The target is a helix-turn-helix transcriptional regulator from Betaproteobacteria.

Target sequence: MTTPNPSAPDALARLPEVSRIVQRSPRQIRRDVAACLFPAPLKIGARAIAWRRSDIAAWIASRPAARING

Starting minibinder sequence: SVEQIIDKIMDALDQFMERMQEENAGFSRSEYRRLLNEIAEEKLEKIEDPELIKIIKKEVNSEMDEILDFYLDDDIYYQ

Computed backbone of the complex, before any changes:
């Protein structure tokens, strides 16, 4: 048995909110997803995308420090 | 700068597509392309430099399919 998962799914965030949270334009986010530098969105319908908030938080937590150590 | 202008135009196109998805608009890909071009043309109306307009239109057009693919799910799953 593993530890219990949270009882509810993550909340989703649409592109305008994600753009505000990570301080990148929608265009930059789209290009970064294509370059595998930002989490890919979930398809929540044939014509709708969103991100799990936990994926955004994990991406933020994984950011390197401003000084890149050699 | 030209890049800043392009970024603002493309941001408006991305926002339009995201809004249309929330509204479940039933436009075809070609209808969306036409609408996106109209929005870009409106943003360009305040720019009087024809050489700048030409550069911006070229960049917007080259990125148009990437926007449509991102929002419309046309190419996600094929062999």
């Amino acid at each position: 048995m593993t530890t219990p998962n949270p009882s509810a799914p993550d909340a989703l965030a649409r592109l305008p909110e994600v753009s505000r949270i990570v301080q990148r334009s929608p265009r930059q986010i789209r290009r970064d997803v294509a370059a595998c530098l930002f989490p890919a969105p979930l398809k929540i319908g044939a014509r709708a995308i969103a991100w799990r908030r936990s994926d955004i938080a994990a991406w933020i937590a994984s950011r390197p420090a401003a000084r890149i150590n050699g | 700068s030209v890049e800043q202008i392009i970024d603002k135009i493309m941001d408006a196109l991305d926002q339009f597509m995201e809004r249309m998805q929330e509204e479940n608009a039933g436009f075809s890909r070609s209808e969306y392309r036409r609408l996106l071009n109209e929005i870009a043309e409106e943003k360009l109306e305040k720019i009087e430099d024809p050489e700048l307009i030409k550069i911006i239109k070229k960049e917007v057009n080259s990125e148009m399919d990437e926007i449509l693919d991102f929002y419309l799910d046309d190419d996600i799953y094929y062999q």

All structures and binding outcomes here are computed predictions, and none has been checked by experiment.

What does Y77D do in the binder's fourth helix? It is predicted to be beneficial. Neither tyrosine nor aspartate holds a steady contact here, but new backbone hydrogen bonds appear nearby, from binder Asp69 to target Lys43 and from binder Asp73 to target Ala46. The benefit may therefore be indirect, coming from how the neighboring segment settles. This variant becomes the parent sequence.

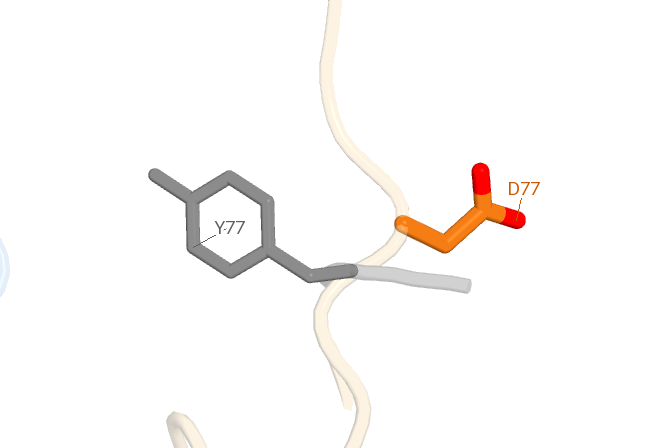
Y77D is shown with the old side chain in gray and the new in orange; target residues, otherwise blue, are too distant to be drawn. Here and below, any dashes link polar atoms that lie close in one sampled model; the text follows the consensus of the predictions, so the two can differ.

How does Q15N/E63A, in the first and third helices, affect the complex? Predicted binding is stronger, and both substitutions are kept. Binder Asn15 grazes target Pro26, where glutamine had no steady contact, while Ala63 gives up the glutamate's salt bridges to target Arg27 and Arg30. These contacts do not explain the gain, and neither substitution can be credited alone.

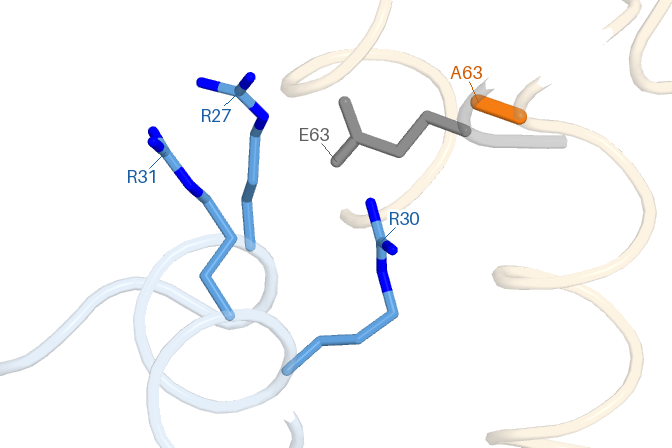
E63A is shown with target Arg27, Arg30 and Arg31.

What if D77Y now puts the tyrosine back? The predicted effect is strongly negative, so Asp77 stays. The binder can no longer be placed reliably on the target, leaving no contacts to compare. An acidic side chain may suit this arginine-rich site better than a bulky, neutral ring.

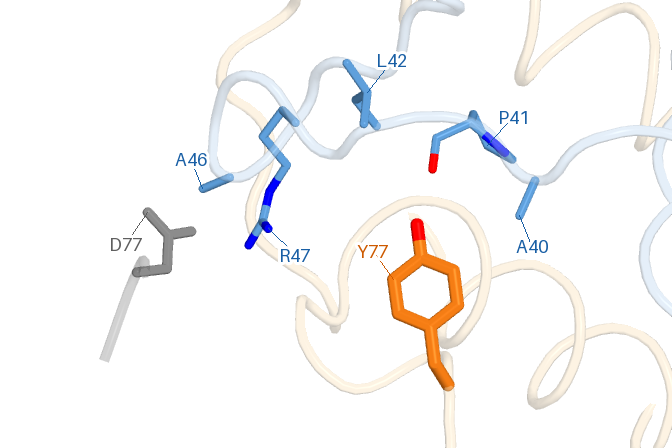
D77Y is overlaid on the parent's pose, with target Ala40, Pro41, Leu42, Ala46 and Arg47.

What happens with D73Y, in the loop after the third helix? It is predicted to be deleterious and is dropped. The tyrosine keeps the aspartate's contact with target Lys43 and its backbone hydrogen bond with target Ala46, and also rests against that alanine. The extra contact apparently does not make up for removing a negative charge beside the lysine.

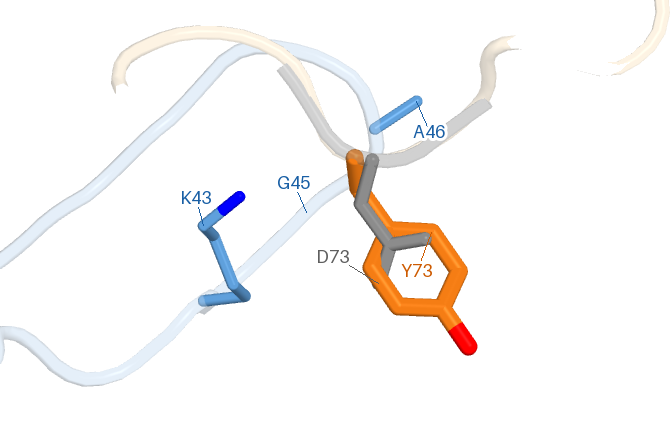
D73Y is shown with target Lys43, Gly45 and Ala46.

How does the binder respond to M10W/E22R/I67L/F70Q? The set is predicted to destabilize the complex greatly, yields no dependable binding arrangement and is discarded. In the parent, binder Met10 touches target Arg27, Glu22 touches target Pro16, and Ile67 touches target Arg30. Binder Phe70 nestles among target Arg30, Val33, Pro41, Ile49 and Trp51. Polar glutamine in that largely hydrophobic pocket is a plausible cause, but its effect cannot be separated from the others.

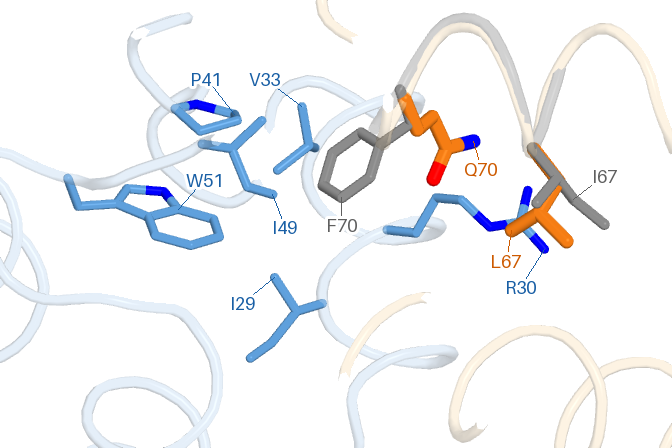
F70Q and I67L are overlaid on the parent's pose, with target Ile29, Arg30, Val33, Pro41, Ile49 and Trp51.

What comes of G26E, in the loop after the first helix? The predicted effect is positive, and Glu26 joins the parent sequence. Like the glycine, it only brushes target Arg47. Longer-range attraction to the arginine or a less flexible loop could contribute, though the contacts show no clear cause.

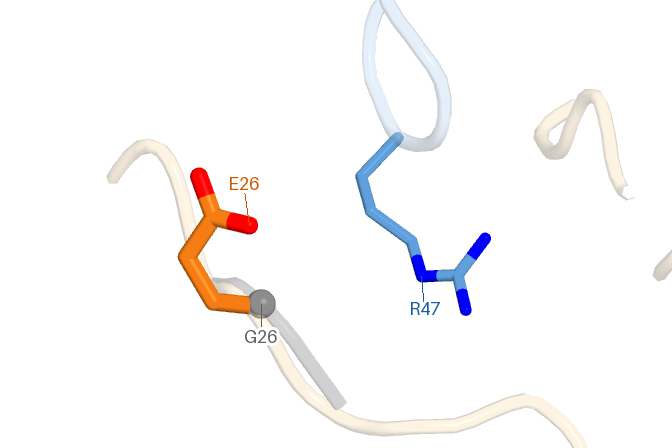
G26E is shown with target Arg47.

What does M10P do within the first helix? Predicted binding is weaker, and the parent is retained. Proline touches target Arg27 as methionine did, and binder Asp11 even gains a salt bridge to that arginine. The cost probably lies in the helix itself, since proline lacks the amide hydrogen needed for helical hydrogen bonding.

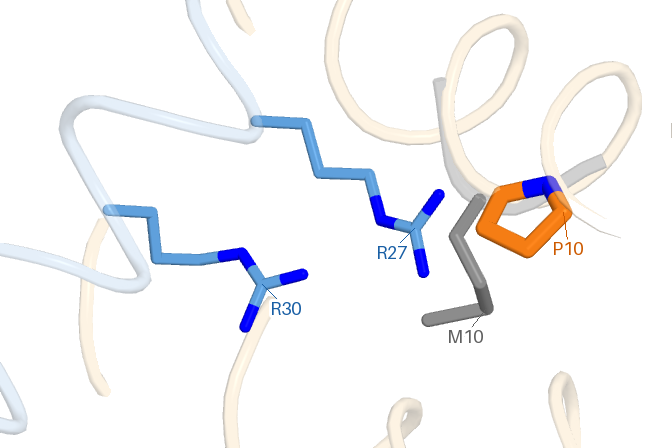
M10P is shown with target Arg27 and Arg30.

And A12P, a little farther along? It is predicted to be highly deleterious and is not kept. Neither residue steadily touches the target, yet the interface shifts. Binder Met10 loses its packing against target Arg27, as does binder Asp14 against target Arg27 and Arg30. Binder Glu3 and Ile6 meet Arg27 instead, and binder Asp73 gains a salt bridge to target Lys43. Proline likely distorts the helix, which would let a position outside the interface displace those within it.

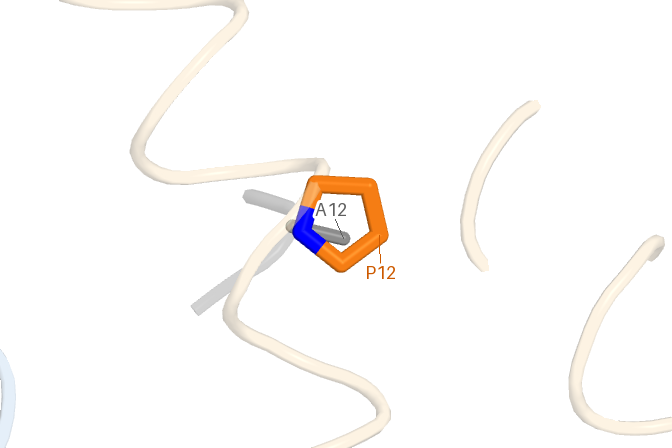
A12P is shown with the old binder overlaid on the new pose and no target residue near enough to draw.

What is the combined effect of D7N/M10E/E18V/M64I? The set is predicted to stabilize the complex and is carried forward. Binder Asn7 trades the aspartate's salt bridge with target Arg27 for hydrogen bonds to Arg27 and Arg31. Binder Glu10 lies against Arg27 as methionine did, while adding salt bridges to target Arg30 and Arg31. Binder Val18 keeps the glutamate's contacts with target Leu15, Pro16 and Pro26, offering a hydrophobic side chain to a hydrophobic patch. Position 64 has no steady contact before or after.

Elsewhere, binder Asp11 and Glu66 gain salt bridges to target Arg27 and Arg30, respectively, and binder Gln21 loses a backbone hydrogen bond with target Arg14. A better match to both the charged and nonpolar surfaces may explain the gain, though individual shares are unknown.

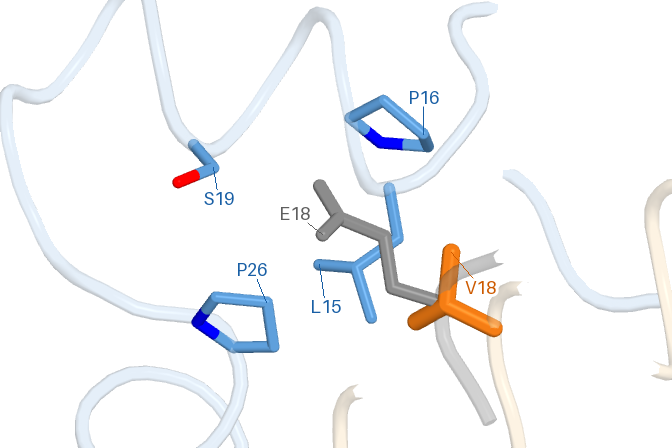
E18V is shown with target Leu15, Pro16, Ser19 and Pro26.

How does D14T fare in the first helix? Predicted binding is much weaker, so Asp14 remains. The aspartate lies against target Pro26, Arg27 and Arg30 and forms a salt bridge with Arg30, whereas threonine reaches only Pro26. Binder Asn7 also loses its backbone hydrogen bond to Arg27, Asp11 its packing against Arg27, and Val18 its contact with target Leu15. This suggests that Asp14 helps seat the whole helix.

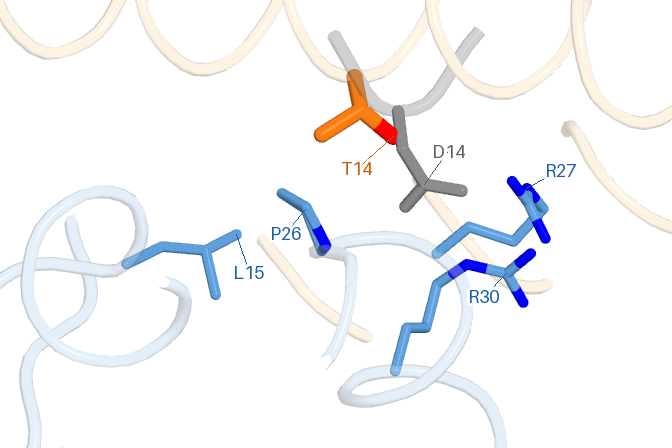
D14T is shown with target Leu15, Pro26, Arg27 and Arg30.

What follows from S28K, in the loop after the first helix? It is predicted to be neutral, and the parent sequence stands. Serine and lysine both just skim target Arg47, so the added positive charge can probably stay clear of it.

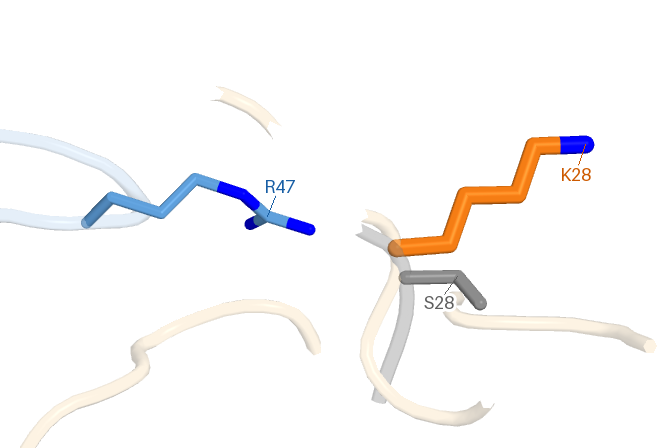
S28K is shown with target Arg47.

What about N7S/F70L, in the first and third helices? The pair is predicted to destabilize the complex and is set aside. Binder Ser7 loses the asparagine's hydrogen bonds to target Arg27 and Arg31. Binder Leu70 still meets target Arg30, Pro41 and Ile49, but loses Val33, Trp51 and the backbone hydrogen bond to Lys43. A new salt bridge from binder Glu10 to Arg27 seems not to compensate. Both side chains may be too small for their sites, and either could account for the loss.

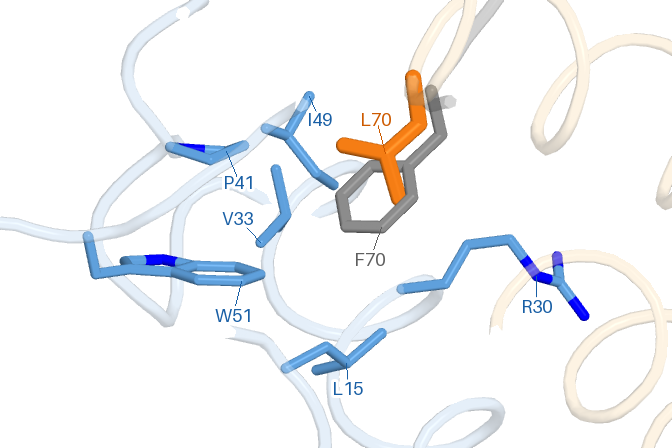
F70L is shown with target Leu15, Arg30, Val33, Pro41, Ile49 and Trp51.

How does N15E, in the first helix, compare with the parent? Predicted binding is about the same, and Asn15 is kept. Its glancing contact with target Pro26 disappears, and glutamate finds no steady partner. Extra negative charge appears to offer little at this peripheral position.

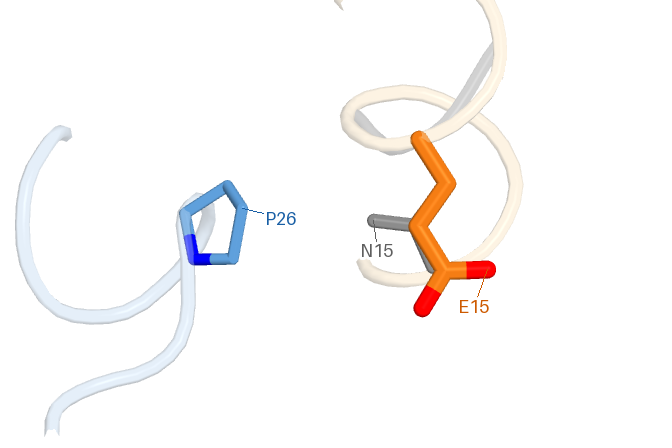
N15E is shown with target Pro26.

What happens when E10Y places an aromatic ring on that helix? The predicted effect is large and negative, so Glu10 stays. Tyrosine still leans on target Arg27, but the salt bridges to target Arg30 and Arg31 vanish. Binder Asn7 loses its backbone hydrogen bond to Arg27 and its hydrogen bond to Arg31, and binder Asp11 no longer rests against Arg27. Methionine, proline, glutamate and tyrosine all reach Arg27 from here, so glutamate's charge is probably what sets it apart, though the ring's bulk may also matter.

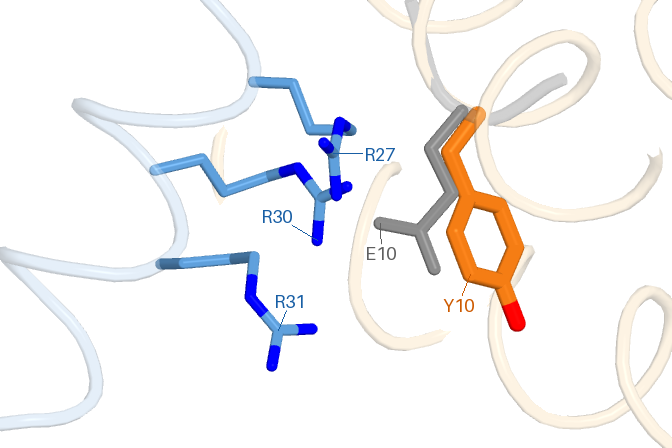
E10Y is shown with target Arg27, Arg30 and Arg31.

What if N7D restores the starting residue at position 7? It is predicted to be neutral, leaving Asn7 in the parent sequence. Aspartate keeps the backbone hydrogen bond and packing with target Arg27, and forms salt bridges to Arg27 and Arg31 where asparagine made hydrogen bonds. Either residue seems to serve, which suggests that the earlier gain from D7N/M10E/E18V/M64I came mainly from the other substitutions.

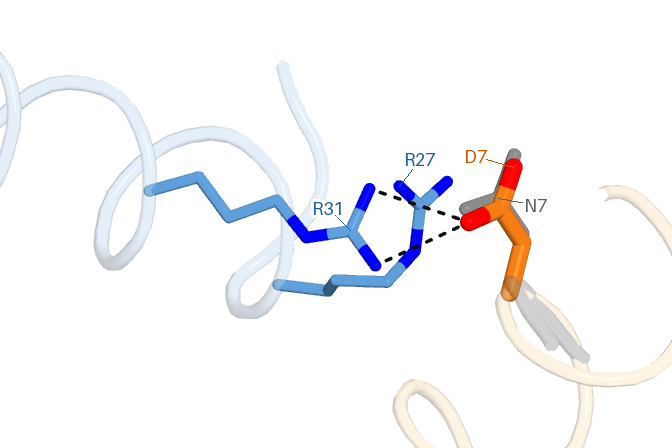
N7D is shown with target Arg27 and Arg31.

What does S28Y/E66Y do, with tyrosines in the loop and the third helix? Predicted binding is essentially unchanged, and neither is adopted. Binder Tyr28, like serine, only grazes target Arg47. Binder Tyr66 replaces a salt bridge to target Arg30 with a faint touch, and binder Asp73 loses its packing against target Lys43. The bridge may be dispensable because binder Glu10 and Asp14 already pair with Arg30.

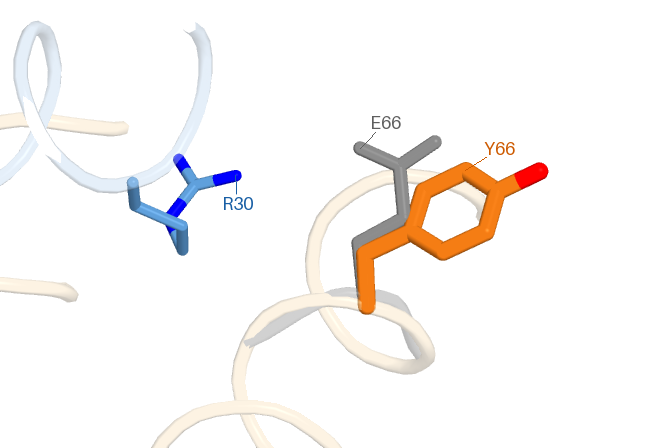
E66Y is shown with target Arg30.

The best design overall carries D7N/M10E/Q15N/E18V/G26E/E63A/M64I/Y77D. Its predicted binding is much stronger than that of the starting design, and its interface is modelled with confidence.

Final sequence: SVEQIINKIEDALDNFMVRMQEENAEFSRSEYRRLLNEIAEEKLEKIEDPELIKIIKKEVNSAIDEILDFYLDDDIDYQ

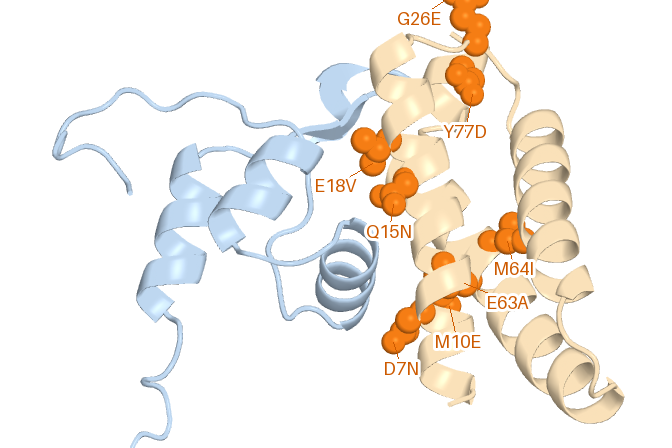
The final complex is shown with the target in pale blue, the binder in pale orange and the side chains that differ from the start as orange spheres.

Against this target, the predictions favor an unbroken first helix that presents acidic side chains to target Arg27, Arg30 and Arg31. Binder Glu10 and Asp14 have the clearest support, with Asp11 alongside and either asparagine or aspartate at position 7. Nonpolar contacts flank this charged center: binder Val18 covers target Leu15, Pro16 and Pro26, binder Tyr71 meets target Leu15 and Ile49, and binder Phe70 fills the pocket lined by target Val33, Pro41, Ile49 and Trp51. A large aromatic residue appears preferable at position 70, although it is never varied alone.

Beyond that pocket, the favored design makes backbone hydrogen bonds to target Lys43 and Ala46 and has aspartate at binder positions 73 and 77, the latter forming a salt bridge with target Arg47 in the final model. Glutamate is favored over glycine at binder position 26, while positions 15, 28 and 66 tolerate the substitutions tried. The predictions argue against proline in the first helix, against threonine at position 14, and against replacing the acids at positions 10, 73 or 77 with tyrosine.